# Reshaping a nanobody against an OmpR/PhoB-type domain

Our target, an OmpR/PhoB-type domain-containing protein from Arcobacteraceae, possibly just one domain of it: MYYFDSKTITFNNCVVALTKKELEVLDILCKNINKNISYEYLKDIVWINKNISDSTVQNVVSRLKKKLDDINIENISNFGYVLKK

Our starting binder, a nanobody: QVQLQESGGGLVQAGGSLRLSCAASGRTSSIIAMGWFRQAPGKEREFVAAINFLFDTIKYVDSVKGRFTISRDNSKNTVYLEMNSLKPEDTAVYYCGATTQIPRSISDIRAYHYWGQGTQVTVSS

Modelled complex:
Amino acid sequence: MYYFDSKTITFNNCVVALTKKELEVLDILCKNINKNISYEYLKDIVWINKNISDSTVQNVVSRLKKKLDDINIENISNFGYVLKK
Amino acid sequence: QVQLQESGGGLVQAGGSLRLSCAASGRTSSIIAMGWFRQAPGKEREFVAAINFLFDTIKYVDSVKGRFTISRDNSKNTVYLEMNSLKPEDTAVYYCGATTQIPRSISDIRAYHYWGQGTQVTVSS
Repeated sequence: MYYFDSKTITFNNCVVALTKKELEVLDILCKNINKNISYEYLKDIVWINKNISDSTVQNVVSRLKKKLDDINIENISNFGYVLKK
Repeated sequence: QVQLQESGGGLVQAGGSLRLSCAASGRTSSIIAMGWFRQAPGKEREFVAAINFLFDTIKYVDSVKGRFTISRDNSKNTVYLEMNSLKPEDTAVYYCGATTQIPRSISDIRAYHYWGQGTQVTVSS
């Protein structure tokens, strides 16, 4: 059966490749399991010195949820996200 | 390079219990998930239980829910499978698997690239 590392396209889609922004957001959430993380905190750490919209953050989190079947990221209305154990 | 060593298999009567251990060595800090898989004679290796080390999530195959418990020690180099209420249908070689890449799902055997040699579990009626 075909198998590839994260730097190549996989035939079976059993491992995931994440963009730099996806990795950075994921790293913050994984280091803060069960803690609420604001949109502003993510923007400041991941998109340093840039004026970006909440929708940019939302799109990155949406892609993480779509790529990772085991992840439990909950939306905190008008605030941000929490990665639940 | 990651190496896996299973132990704890054996012969047990139906209704009995066993605890399997899987010790990881080598570049263990790179491990993203570890799990247990089993292969009965004439059948394909199937998922039993796994832990995702990034999200601290656990998954089980339905046929073992409520009877088997997967856990890991504080060192995070060893995972265990506590098997209770064993049935003859649980008879198989049990393999420990590990991956160093981010799996889409920890229940997908295709994501695992490191394997132990297996430990036999035989449940007699």

Now the site, with each chain numbered sequentially rather than by an antibody scheme. The nanobody's CDR2 loop sets Phe55 against target Leu26, Cys30 and Ile71. Its CDR3 loop makes backbone hydrogen bonds with target Cys14 and Val16, and also meets the target's acidic Asp69 and Asp70.

Every structure and binding effect here is computed; none is measured in a laboratory. Each step modifies the incumbent, the best design so far, and is carried forward only if it scores above it.

## p.Arg104Lys + p.Ser105Arg

We begin in CDR3, where p.Arg104Lys + p.Ser105Arg scores above the start and becomes the incumbent. Lys104 loses arginine's hydrogen bond to target Asn13, but keeps the backbone bonds to Cys14, Lys66 and Asp69, and the Asp69 salt bridge. Arg105 adds its own bridge to Asp69. That extra charge pairing may help, though the substitutions arrive together.

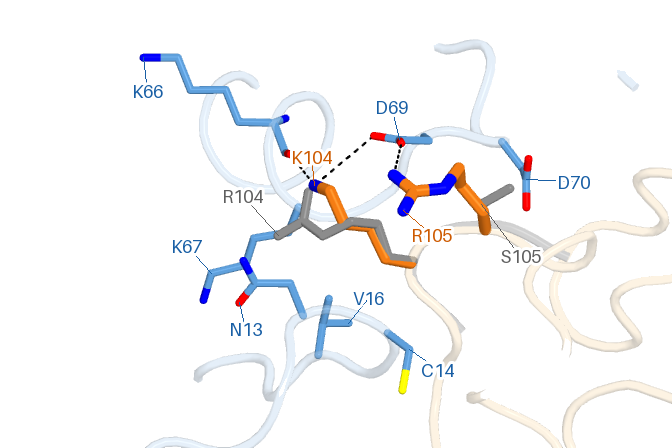
Close-up of p.Arg104Lys + p.Ser105Arg near target Cys14, Lys66 and Asp69, with old side chains gray, new ones orange and target residues blue. The close-ups each come from a single predicted structure, whose polar contacts are dashed; a bond that most other predictions lack is treated as absent in the text.

## p.Ala111Asp

With p.Ala111Asp, predicted binding is far weaker. This CDR3 alanine rests on target Cys14; aspartate meets Val15 instead, and the pose shifts. Binder Ile102 trades its backbone bond to Val16 for one to Asn13. Perhaps a charge fits poorly here and pushes the loop out of register.

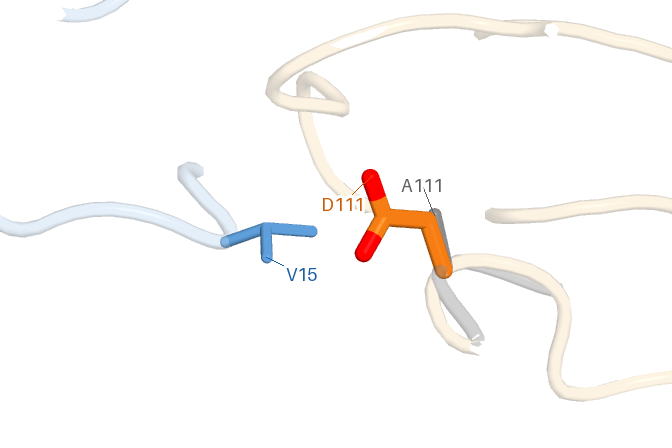
p.Ala111Asp beside target Val15, with the old binder laid onto the new pose.

## p.Phe55Asp

Over in CDR2, p.Phe55Asp scores below the incumbent. The phenyl ring covers target Leu26, Cys30, Leu68, Ile71 and Leu83, a patch that aspartate only grazes. A short, charged side chain is probably a poor match for so greasy a surface.

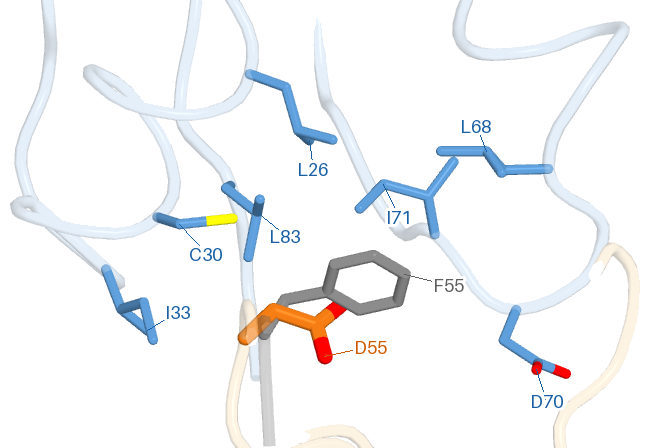
p.Phe55Asp among target Leu26, Cys30, Ile71 and Leu83.

## p.Pro103Ile

Predicted binding is about the same with p.Pro103Ile. Both side chains merely brush target Cys14, Val15 and Leu68, so this CDR3 position seems to offer little to grip. Proline stays.

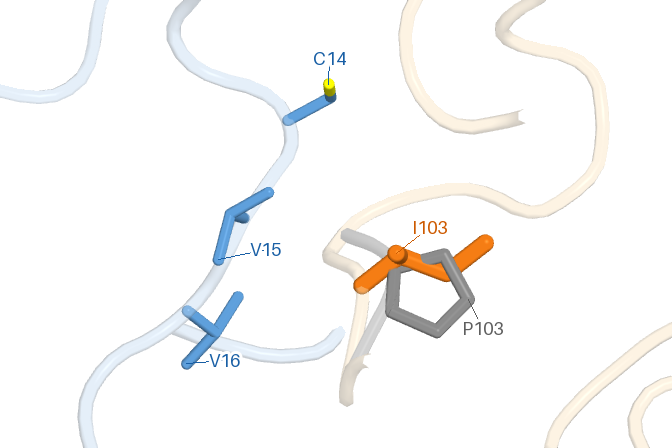
p.Pro103Ile near target Cys14, Val15 and Val16.

## p.Asp108Val + p.Arg110Tyr

The CDR3 pair p.Asp108Val + p.Arg110Tyr weakens predicted binding. Yet Val108 sits closer against target Cys14 than aspartate does, and Tyr110 keeps arginine's Cys14 contact while adding Thr10. The contacts don't explain the drop.

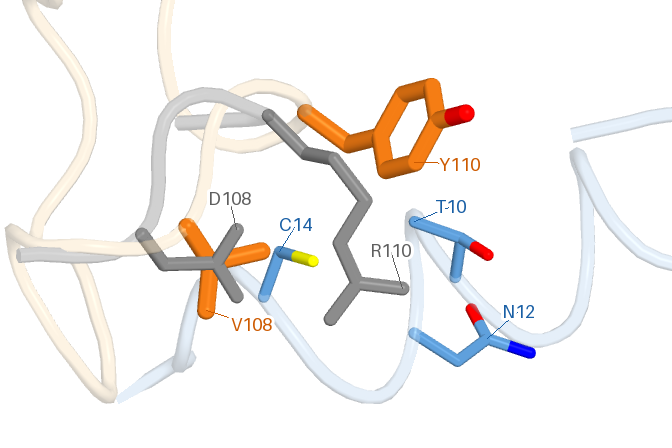
p.Asp108Val + p.Arg110Tyr near target Thr10, Asn12 and Cys14.

## p.Ile106Asp + p.Asp108Ser

Still in CDR3, p.Ile106Asp + p.Asp108Ser scores below the incumbent. Position 106 keeps its backbone bond to target Asp70, but now holds a negative charge beside that acid. Position 108 skims Cys14 either way. Repulsion is a plausible cause, though this step cannot isolate it.

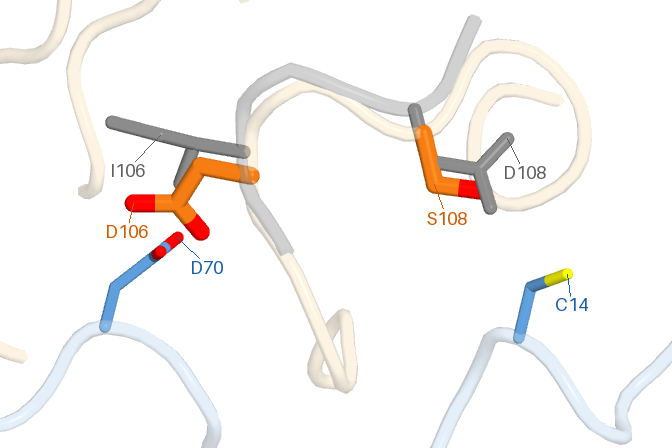
p.Ile106Asp + p.Asp108Ser with target Cys14 and Asp70.

## p.Lys59His

Next, p.Lys59His scores about level. Histidine leans on target Asp70 just as this CDR2 lysine does, so a firm positive charge seems dispensable here. We keep lysine.

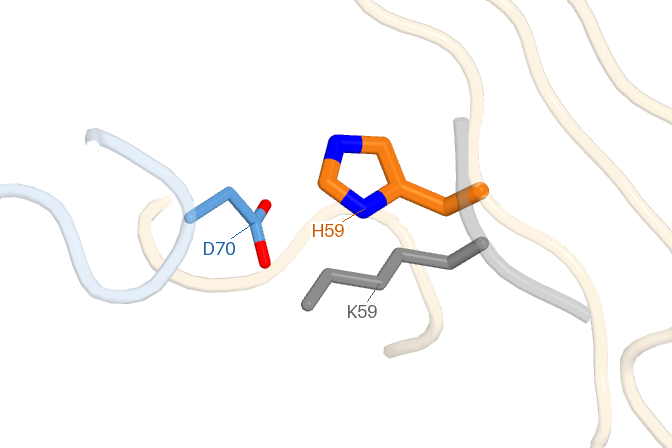
p.Lys59His beside target Asp70.

## p.Ile102Trp

Predicted binding is stronger with p.Ile102Trp, our new incumbent. In CDR3, isoleucine touches target Val16 and Leu18. Tryptophan preserves those contacts and the backbone bond to Val16, then reaches Leu23, Leu26 and Leu68, while binder Phe55 gives up Leu26. The broad ring likely fills hydrophobic space that isoleucine leaves open.

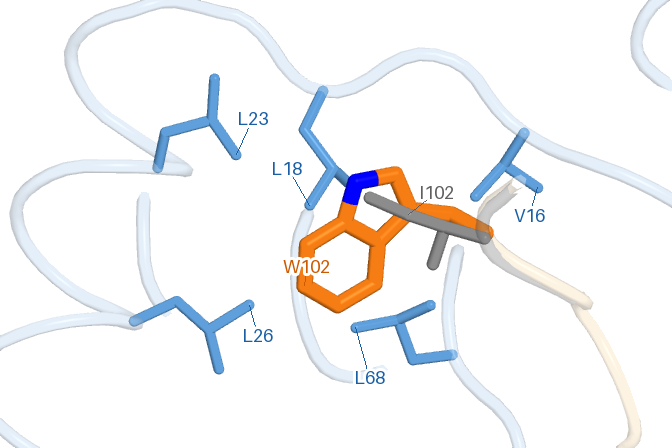
p.Ile102Trp among target Val16, Leu18, Leu23, Leu26 and Leu68.

## p.Asp56Ile + p.Arg105Asn

For p.Asp56Ile + p.Arg105Asn, predicted binding hardly moves, and the incumbent stands. CDR2 position 56 loses its salt bridge to target Lys85, and CDR3 position 105 its bridge to Asp69, though both stay in contact. Binder Lys59 gains a bridge to Asp70, so losses and gains may offset each other.

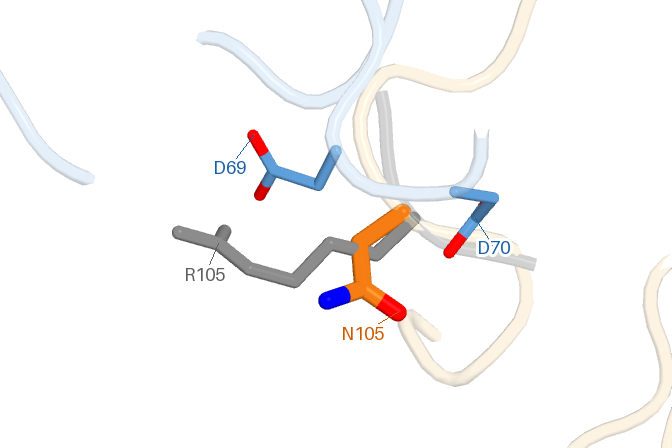
p.Arg105Asn near target Asp69 and Asp70.

## p.Leu54Met + p.Lys104Gly

The combination p.Leu54Met + p.Lys104Gly scores far below the incumbent, with no reliable pose to inspect. Beforehand, CDR2's Leu54 only skirts target Cys30 and Ile33, whereas Lys104 bonds to Cys14, Lys66 and Asp69. Losing lysine for flexible glycine is the likelier cause, but both positions change.

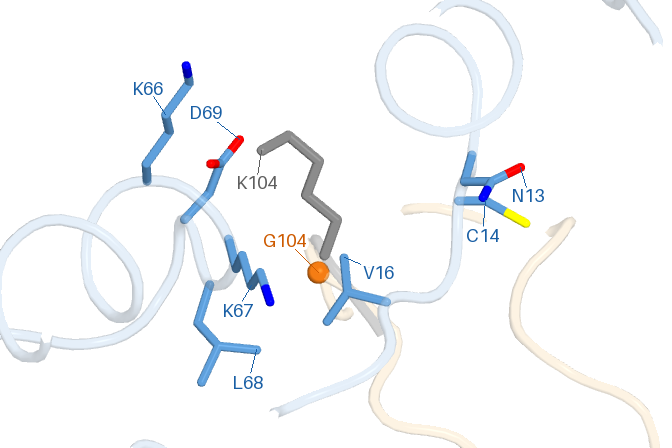
p.Lys104Gly near target Cys14, Lys66 and Asp69, with the variant laid onto the earlier design's pose.

## p.Gln101Leu

With p.Gln101Leu, predicted binding is essentially unchanged. Either CDR3 residue lies against target Val15, and a greasier side chain finds no new partner. Glutamine remains.

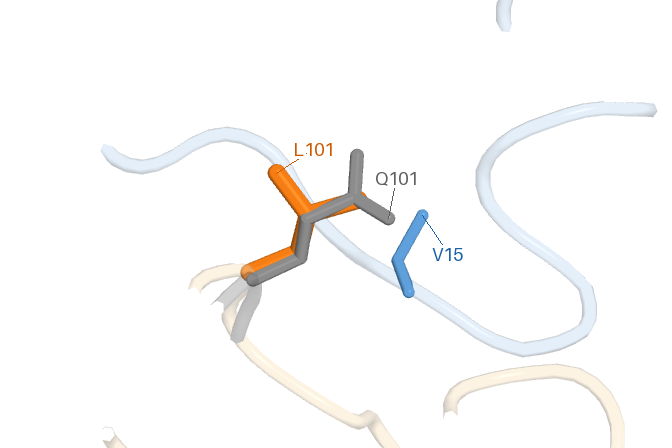
p.Gln101Leu against target Val15.

## p.Leu54Met + p.Asp56Ala

In CDR2, p.Leu54Met + p.Asp56Ala scores above the incumbent and replaces it. Methionine, like leucine, just brushes target Cys30 and Ile33. Ala56 still touches Lys85 but gives up aspartate's salt bridge. These contacts don't account for the gain, and neither substitution can claim it alone. Still, methionine's acceptance here points toward glycine as the earlier problem.

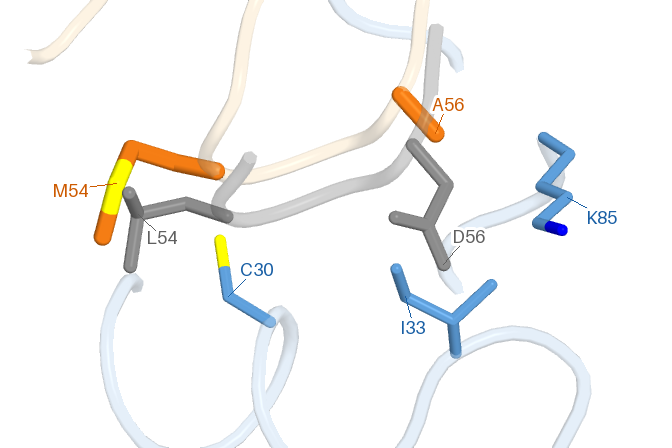
p.Leu54Met + p.Asp56Ala with target Cys30, Ile33 and Lys85.

## p.Phe55Tyr + p.Ile106Ala

The pair p.Phe55Tyr + p.Ile106Ala scores about even and is set aside. Tyrosine keeps phenylalanine's contacts with target Cys30, Asp70, Ile71 and Leu83. Ala106 keeps the bond to Asp70, which comes from the backbone and needs no long side chain.

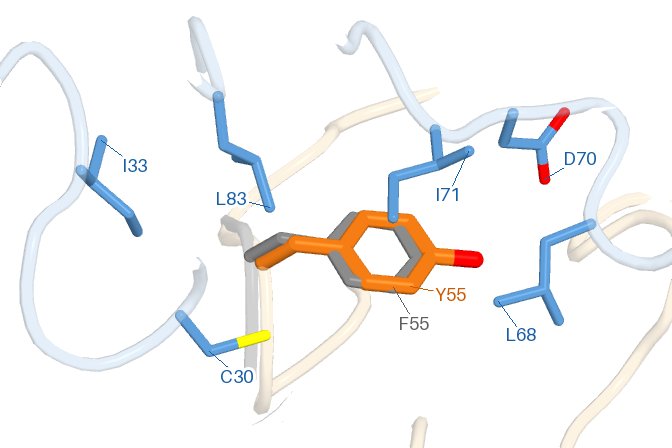
p.Phe55Tyr near target Cys30, Asp70, Ile71 and Leu83.

## p.Ile106Trp

Predicted binding becomes far weaker with p.Ile106Trp. Tryptophan keeps the backbone bond and adds packing against target Asp70. But binder Phe55 loses contact with Asp70, Thr57 loses its hydrogen bond there, and Ala56 leaves target Lys85. The bulky ring may crowd CDR2 out of position.

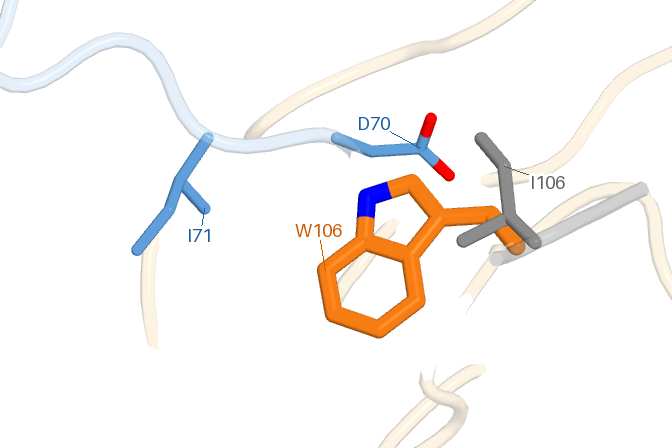
p.Ile106Trp beside target Asp70 and Ile71.

## p.Lys104Asp

Reversing a charge, p.Lys104Asp scores far below the incumbent and yields no trustworthy pose. Lysine pairs with target Asp69 and hydrogen-bonds to the Lys66 backbone. Aspartate is short and would bring acid to acid. Together with the glycine result, this suggests a need for a long, positive side chain.

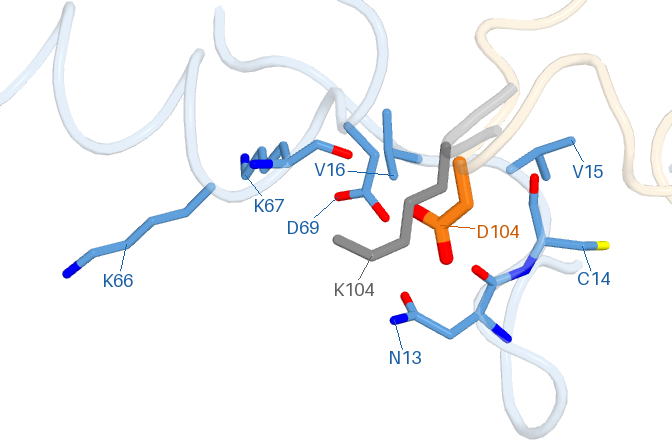
p.Lys104Asp near target Cys14, Lys66 and Asp69, with the variant laid onto the earlier design's pose.

## p.Arg105Tyr

Next door, p.Arg105Tyr gives weaker predicted binding. Tyrosine still touches target Asp69, but arginine's salt bridge disappears, and so does that of binder Lys104. The asparagine variant spares the Lys104 bridge and scores level, so disturbing this neighbor may matter more than losing arginine's charge.

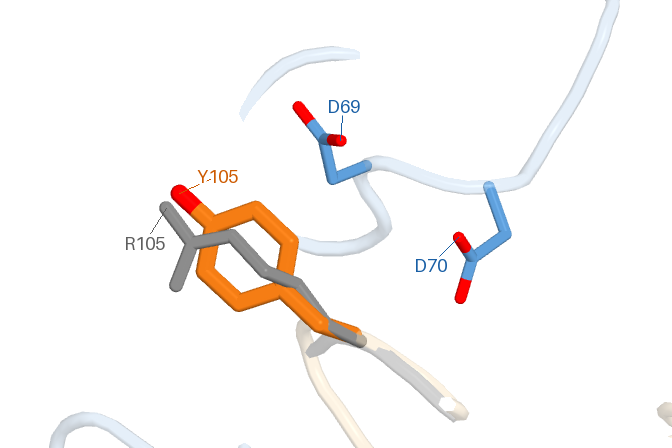
p.Arg105Tyr near target Asp69 and Asp70.

## The resulting design

Our best design carries p.Leu54Met + p.Asp56Ala + p.Ile102Trp + p.Arg104Lys + p.Ser105Arg. It scores far above the start, with a confidently predicted interface.

Its sequence: QVQLQESGGGLVQAGGSLRLSCAASGRTSSIIAMGWFRQAPGKEREFVAAINFMFATIKYVDSVKGRFTISRDNSKNTVYLEMNSLKPEDTAVYYCGATTQWPKRISDIRAYHYWGQGTQVTVSS

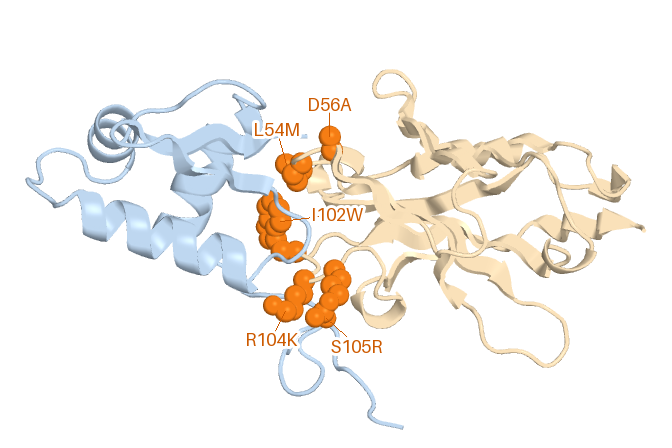
The whole complex, target pale blue and binder pale orange, with side chains that differ from the start as orange spheres.

## What this target wants

So what do the predictions favor? They favor aromatic side chains on the hydrophobic patch: tryptophan at binder position 102, among the target's leucines, and phenylalanine, or apparently tyrosine, at 55. They favor a long, positive residue at 104 facing target Asp69, in our best design a lysine with arginine beside it. Backbone bonds from binder 102, 104 and 106 hold CDR3 to both target loops.

Binder positions 59, 101 and 103 tolerate the alternatives tried. Methionine at 54 with alanine at 56 is favored as a pair, so the salt bridge to target Lys85 appears optional.

The predictions argue against aspartate at binder 55, 104 and 111, and probably 106, and against glycine at 104. They also disfavor valine at 108 paired with tyrosine at 110. And while rings suit the hydrophobic patch, avoid tyrosine at 105 and tryptophan at 106, where they seem to disturb neighboring contacts with target Asp69 and Asp70.